Tuning a minibinder against a Marinicaulis antibiotic biosynthesis monooxygenase

The target is an antibiotic biosynthesis monooxygenase from Marinicaulis, possibly one domain of it: MIVVSGRIVVKEGALKKLRPVMQAMLAASRAEPGCIEYHYGPDLSDPDAFLVLEKWESWETLEAHFEKPHLKAWRAALAGAGLVSRTMWAADERELKEV

The starting binder has 93 residues: SESQERLDKIEELAFQIAAKLFTLVTQPELDEEMVEEILSELEELEELYEEFMEEFEDELDEEEKEEAEDIGEMIKLLREIFEEYIEEKRKQQ

Structure prediction before any mutation:
């Protein structure tokens, strides 16, 4: 299982206008084959930042996600909003433990 | 300001088109009515943006200028994604 985590920062006030596109991106990504979870969450320490959590069945399903037209449309919307920074990491998870 | 109000309207249309593009590319079959709608709105958006830049480019403060450049990049990318998607879908016919 592949876990993706990240943090995206946009220009001041831009998240409000991104919200409808963020909701569309969540819906489209959750409908993809191999998507287990897909979440955006607020960063309480920075109102212009949000956190990303994704879970994918395999590297193959995550790589297919990168080719989707809706991901390209998402990146276009981020550009229009004013992307400040994007940090995204993915790891192949060997073991899940409830904590 | 008049320039900020014009830019806000252009921006609003750009994000509405982005949302429609999400709908278009996630449908199992190509919706030709939606294709025509998005194309018409892209043409309008591009005209509004070009008219805005011609009229206000020399009057924008640094924040407005950066904002306008970000929206211009978004418009260019939306056009590219739309055209690439339609071309790919119609090749599969």
């Amino acid at each position: 299982m592949i876990v993706v985590s990240g943090r995206i920062v946009v220009k001041e006030g831009a998240l409000k206008k991104l919200r409808p596109v963020m909701q569309a991106m969540l819906a489209a990504s959750r409908a993809e084959p191999g998507c287990i979870e897909y979440h955006y969450g607020p960063d309480l320490s920075d109102p212009d930042a949000f956190l990303v959590l994704e879970k994918w069945e395999s590297w193959e399903t995550l790589e297919a996600h990168f080719e989707k037209p809706h991901l390209k449309a998402w990146r276009a919307a981020l550009a229009g909003a004013g992307l400040v920074s994007r940090t995204m990491w993915a790891a192949d998870e060997r073991e899940l433990k409830e904590v | 300001s008049e320039s900020q109000e014009r830019l806000d309207k252009i921006e609003e249309l750009a994000f509405q088109i982005a949302a429609k593009l999400f709908t278009l590319v996630t449908q199992p079959e190509l919706d030709e009515e939606m294709v025509e709608e998005i194309l018409s709105e892209l043409e309008e958006l591009e005209e509004l943006y070009e008219e805005f830049m011609e009229e206000f480019e020399d009057e924008l403060d640094e924040e407005e200028k950066e904002e306008a450049e970000d929206i211009g990049e978004m418009i260019k990318l939306l056009r590219e994604i739309f055209e690439e998607y339609i071309e790919e879908k119609r090749k599969q016919q």

The site is mostly helical and rich in alanine, spanning roughly target K17 to A28 and P69 to A81, with K11 on a loop. The binder meets it with helices 1 and 3. All structures and effects on binding here are computed, not measured.

Trial 1 changes E to A at position 11, A to K at 18, F to H at 22 and E to N at 67. Binder E11 forms a salt bridge with target K17, A18 and E67 graze target V21 and K17 respectively, and F22 lies against target V21, A24, M25, H70, A73 and W74. The variant is predicted to bind far worse. It has no reliable pose; polar groups may suit this greasy patch poorly, but no single change can be blamed.

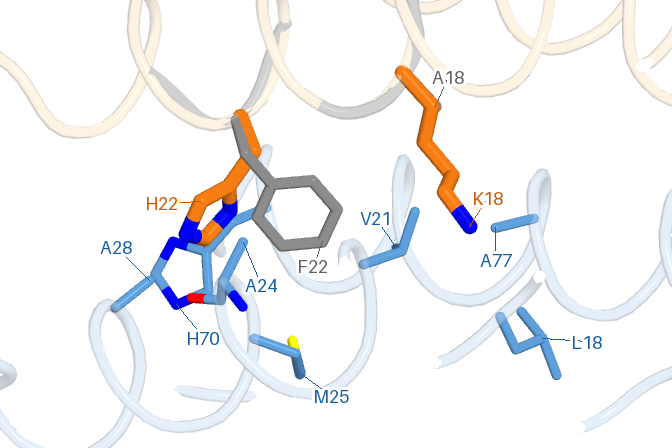
F to H at 22 and A to K at 18, overlaid on the earlier pose near target V21, M25 and H70, with old side chains gray, new ones orange and target residues blue. The close-ups each come from a single predicted structure, whose polar contacts are dashed; the description keeps to bonds found in a majority of the models.

Trial 2 changes E to S at position 11, D to Q at 70, L to K at 78 and I to D at 81. In that order, the old residues pair with target K17, contact K11 and G80, brush A76, and rest on K72 and A73. This design ranks lower. Binder D81 and E12 gain salt bridges, but those from positions 11, 66 and 70 disappear, along with some helix 3 packing. The losses may outweigh the gains.

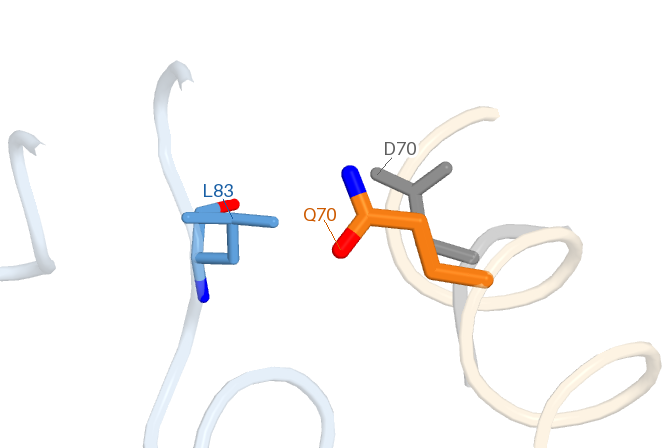
D to Q at 70 near target L83, with the old binder overlaid on the new pose.

Trial 3 changes F to E at position 15, where the helix 1 ring covers target L18, A77, G80 and A81. It comes out far behind in the prediction. No dependable pose emerges, plausibly because burying a charge against this nonpolar surface is costly.

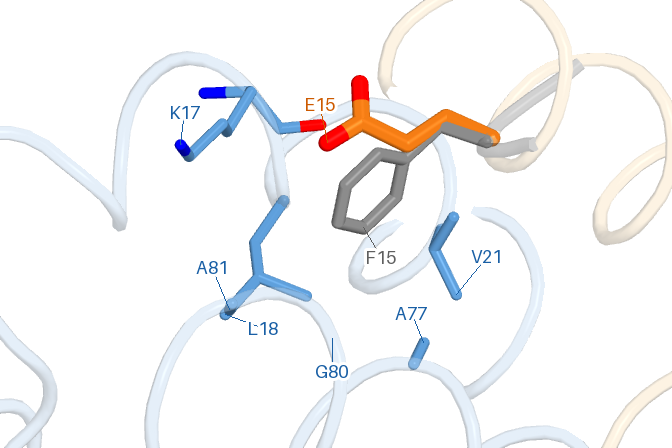
F to E at 15, overlaid on the earlier pose near target L18, A77 and A81.

Trial 4 changes E to L at position 84, a helix 3 residue just within reach of target K72. The change is predicted to be very harmful. The binder's placement becomes uncertain, and so slight a contact hardly explains it, although attraction to the lysine may matter.

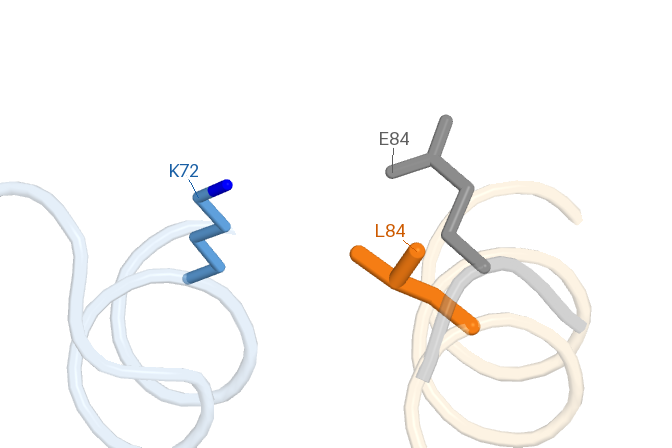
E to L at 84 beside target K72.

Trial 5 changes M to Y at position 74, where helix 3 leans on target A77 and G80. It ranks far lower, with no trustworthy pose. A rigid ring probably needs more room than these closely approaching helices allow.

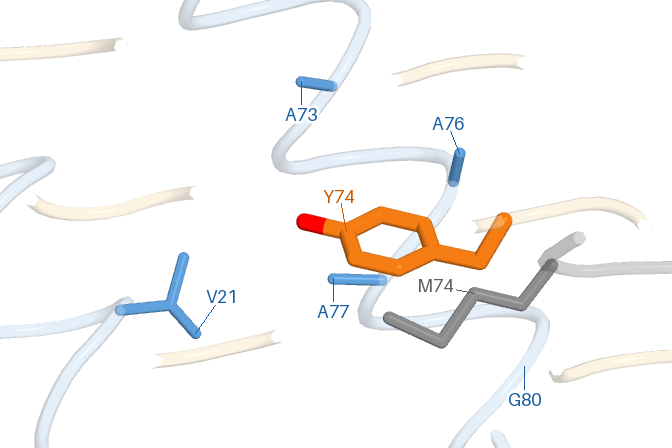
M to Y at 74 near target A76, A77 and G80.

Trial 6 returns to the light contact with target K72, changing E to Y at position 84. Predicted binding is far worse, and the pose is again unresolved. Since leucine fares similarly, the lost negative charge is a reasonable suspect.

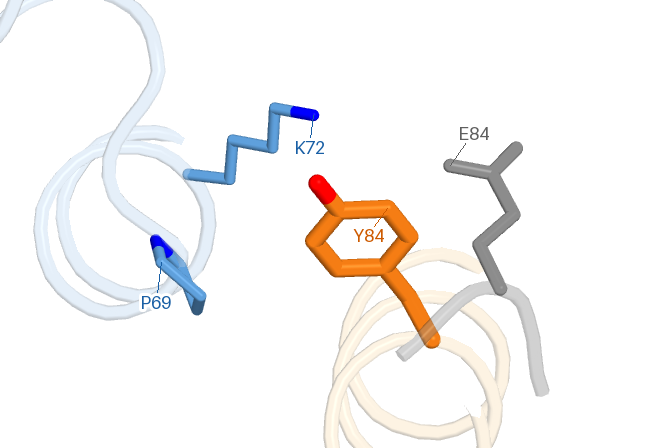
E to Y at 84 near target P69 and K72.

Trial 7 changes E to Y at position 66, replacing a helix 3 salt bridge partner of target K11. The variant comes out behind in the prediction. Tyrosine only skims the lysine, and presumably cannot make up for the missing charge pair.

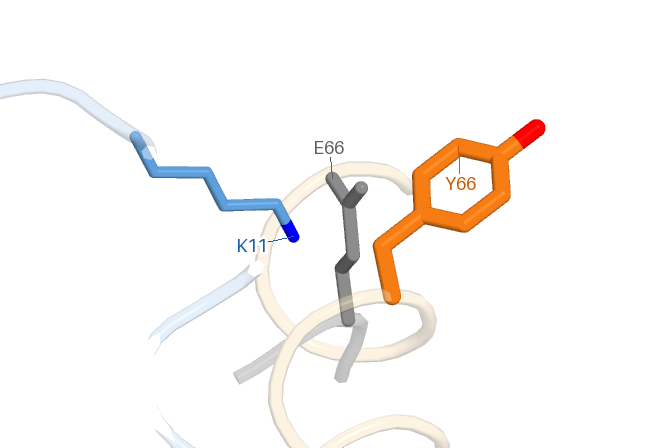
E to Y at 66 beside target K11.

Trial 8 changes I to L at position 71, which touches target G80 from helix 3. This is predicted to be harmless. Leucine keeps no lasting contact, suggesting that this one contributes little. The starting design remains the incumbent.

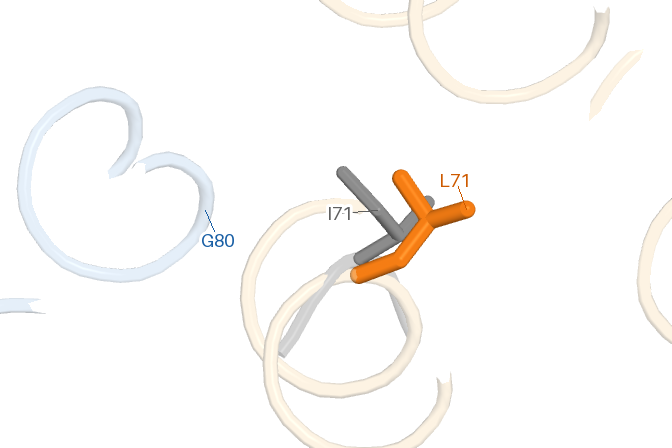
I to L at 71 near target G80.

Trial 9 changes F to I at position 22, D to N at 70, M to S at 74 and I to T at 81. Binder F22 occupies the patch around target M25 and A73, D70 contacts target K11 and G80, M74 meets target A77 and G80, and I81 meets target K72 and A73. The design is predicted to bind far better and becomes the incumbent, carrying all four changes forward.

Binder I22 holds target A24, M25, H70 and A73, while binder A18 and A19 settle onto target V21. Binder S74 hydrogen bonds to the backbone of target A76, N70 and T81 retain packing, and binder D8 gains a salt bridge to target K17. Smaller side chains may let the helices sit closer, though the credit cannot be divided among them.

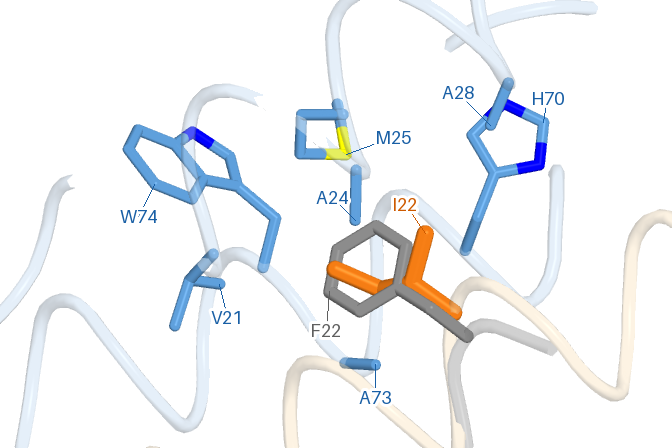
F to I at 22 among target A24, M25, H70 and A73.

Trial 10 changes V to S at position 25, which rests on target P69 and H70 from helix 1. The ranking barely moves, and valine stays. Serine keeps the proline contact while both it and binder T26 lose target H70, so that packing seems dispensable.

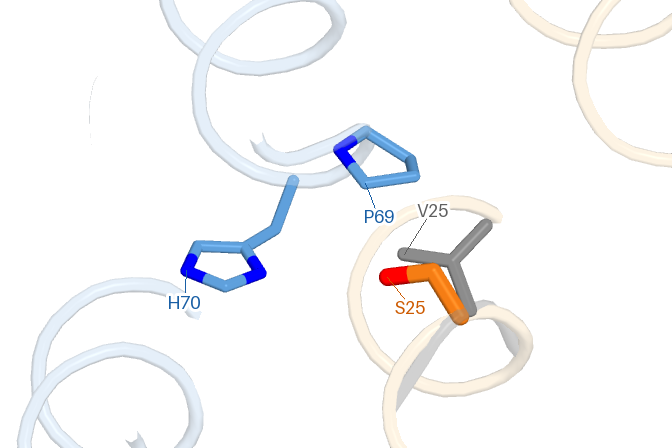
V to S at 25 beside target P69 and H70.

Trial 11 changes I to L at position 22, against target A24, M25, H70 and A73. It ranks far lower than the incumbent. Leucine reaches target W74 but gives up M25 and H70, and helix 1's salt bridges rearrange. These side chains are equal in size, so their different branching probably alters how the helix sits.

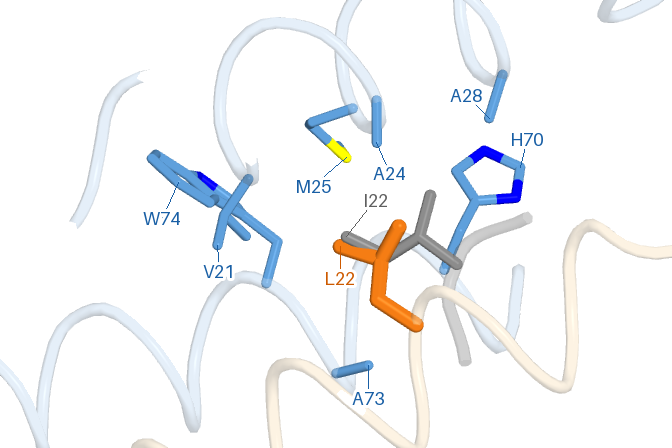
I to L at 22 among target M25, H70, A73 and W74.

Trial 12 changes E to M at position 67 in helix 3, which in the incumbent forms a salt bridge with target K11. Predicted binding is about the same, and the change is not kept. Methionine makes no stable contact; neighboring binder acids may be enough for the lysine.

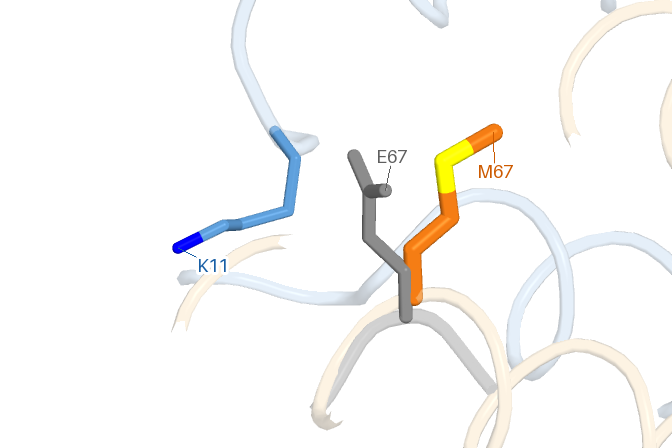
E to M at 67 near target K11.

Trial 13 changes E to S at position 63, a turn away and also against target K11. It comes out level in the prediction, leaving the incumbent in place. Serine loses the contact, which appears to be peripheral.

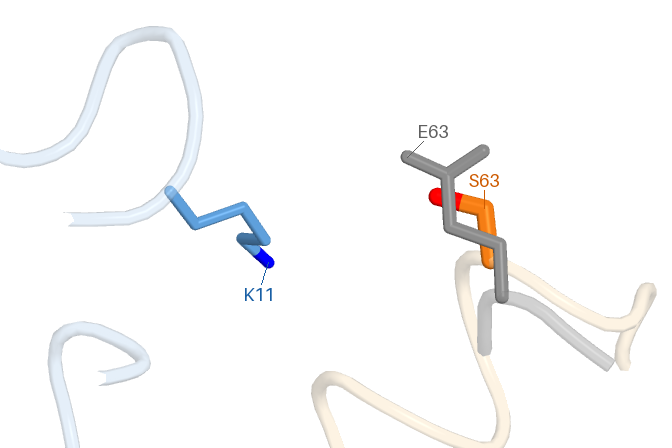
E to S at 63 near target K11.

Trial 14 changes L to F at position 21, where helix 1 meets target A73. The change is predicted to be harmful. The ring still touches that alanine, and binder A19 gains target P20, but binder T26 and T81 lose target H70 and A73 respectively. The extra bulk may push them away.

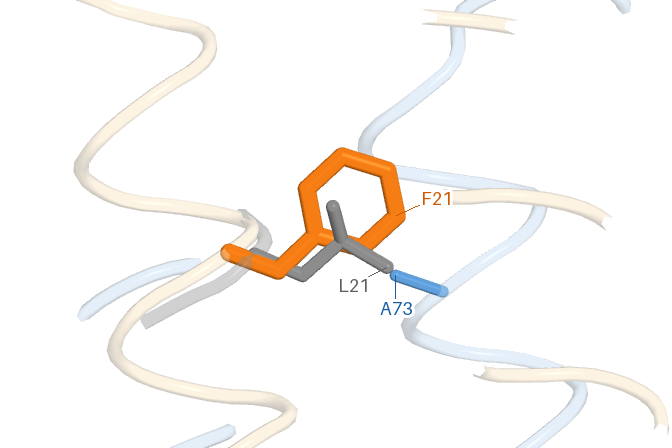
L to F at 21 beside target A73.

Trial 15 changes A to L at position 18, whose methyl group sits on target V21. The variant is predicted to bind far worse and cannot be placed reliably. Crowding is the likely cause, consistent with trial 1, which includes a lysine here.

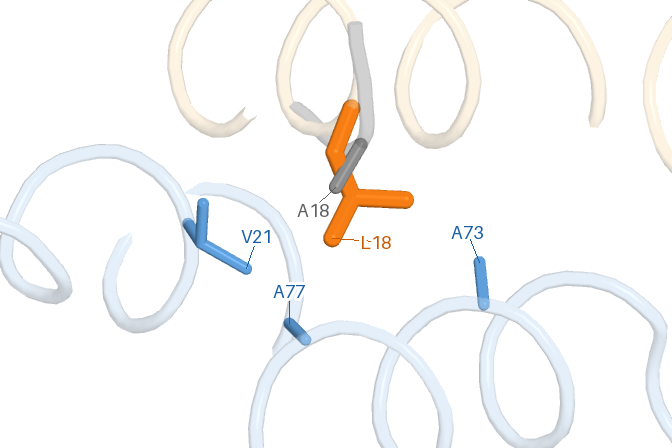
A to L at 18 near target V21, A73 and A77.

Trial 16 changes F to N at position 15, where the ring now spans target K17, L18, V21, A77, G80 and A81. It ranks higher and becomes the incumbent. Asparagine hydrogen bonds to the backbone of target K17 and still touches V21, while binder E11 and A19 gain packing on target K17 and P20 respectively. A compact, neutral amide may fit where glutamate's charge does not, although trial 3 uses a different background.

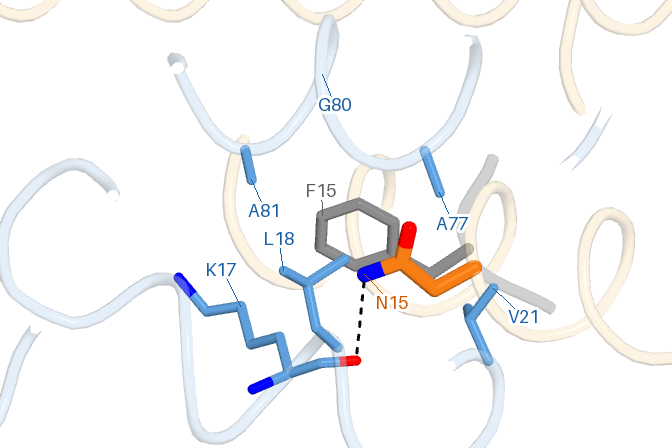
F to N at 15 near target K17, L18 and V21.

The best design overall combines trials 9 and 16 and is predicted to bind far better than the start: SESQERLDKIEELANQIAAKLITLVTQPELDEEMVEEILSELEELEELYEEFMEEFEDELDEEEKEEAENIGESIKLLRETFEEYIEEKRKQQ

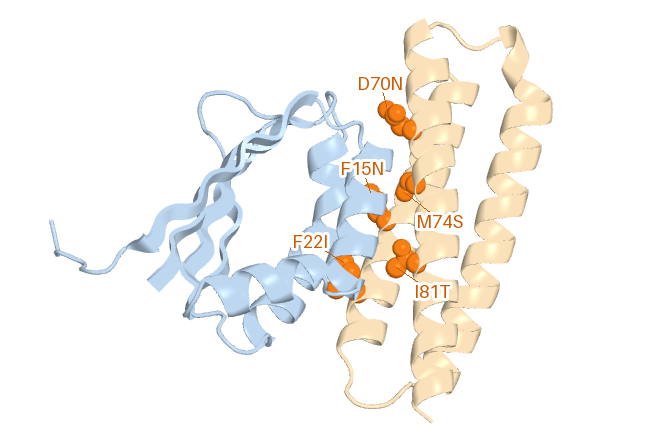
The final complex, with the target pale blue, the binder pale orange and side chains that differ from the start as orange spheres.

Against this target, the predictions favor compact side chains at the center of the interface. On binder helix 1, that means isoleucine at 22 against target A24, M25, H70 and A73, with alanine at 18 and leucine at 21. They also favor small, neutral groups that reach the target backbone: asparagine at 15 and serine at 74, though S74, N70 and T81 are supported only as part of a combined change. Around this center, the favored design keeps acids facing lysines, with binder D8 and E11 at target K17, E66 at target K11, and E84 at target K72.

Binder positions 25, 63, 67 and 71 tolerate the changes tried. The predictions disfavor added bulk at 18, 21 or 74, leucine at 22, glutamate at 15, and hydrophobic or aromatic replacements for the acids at 66 and 84.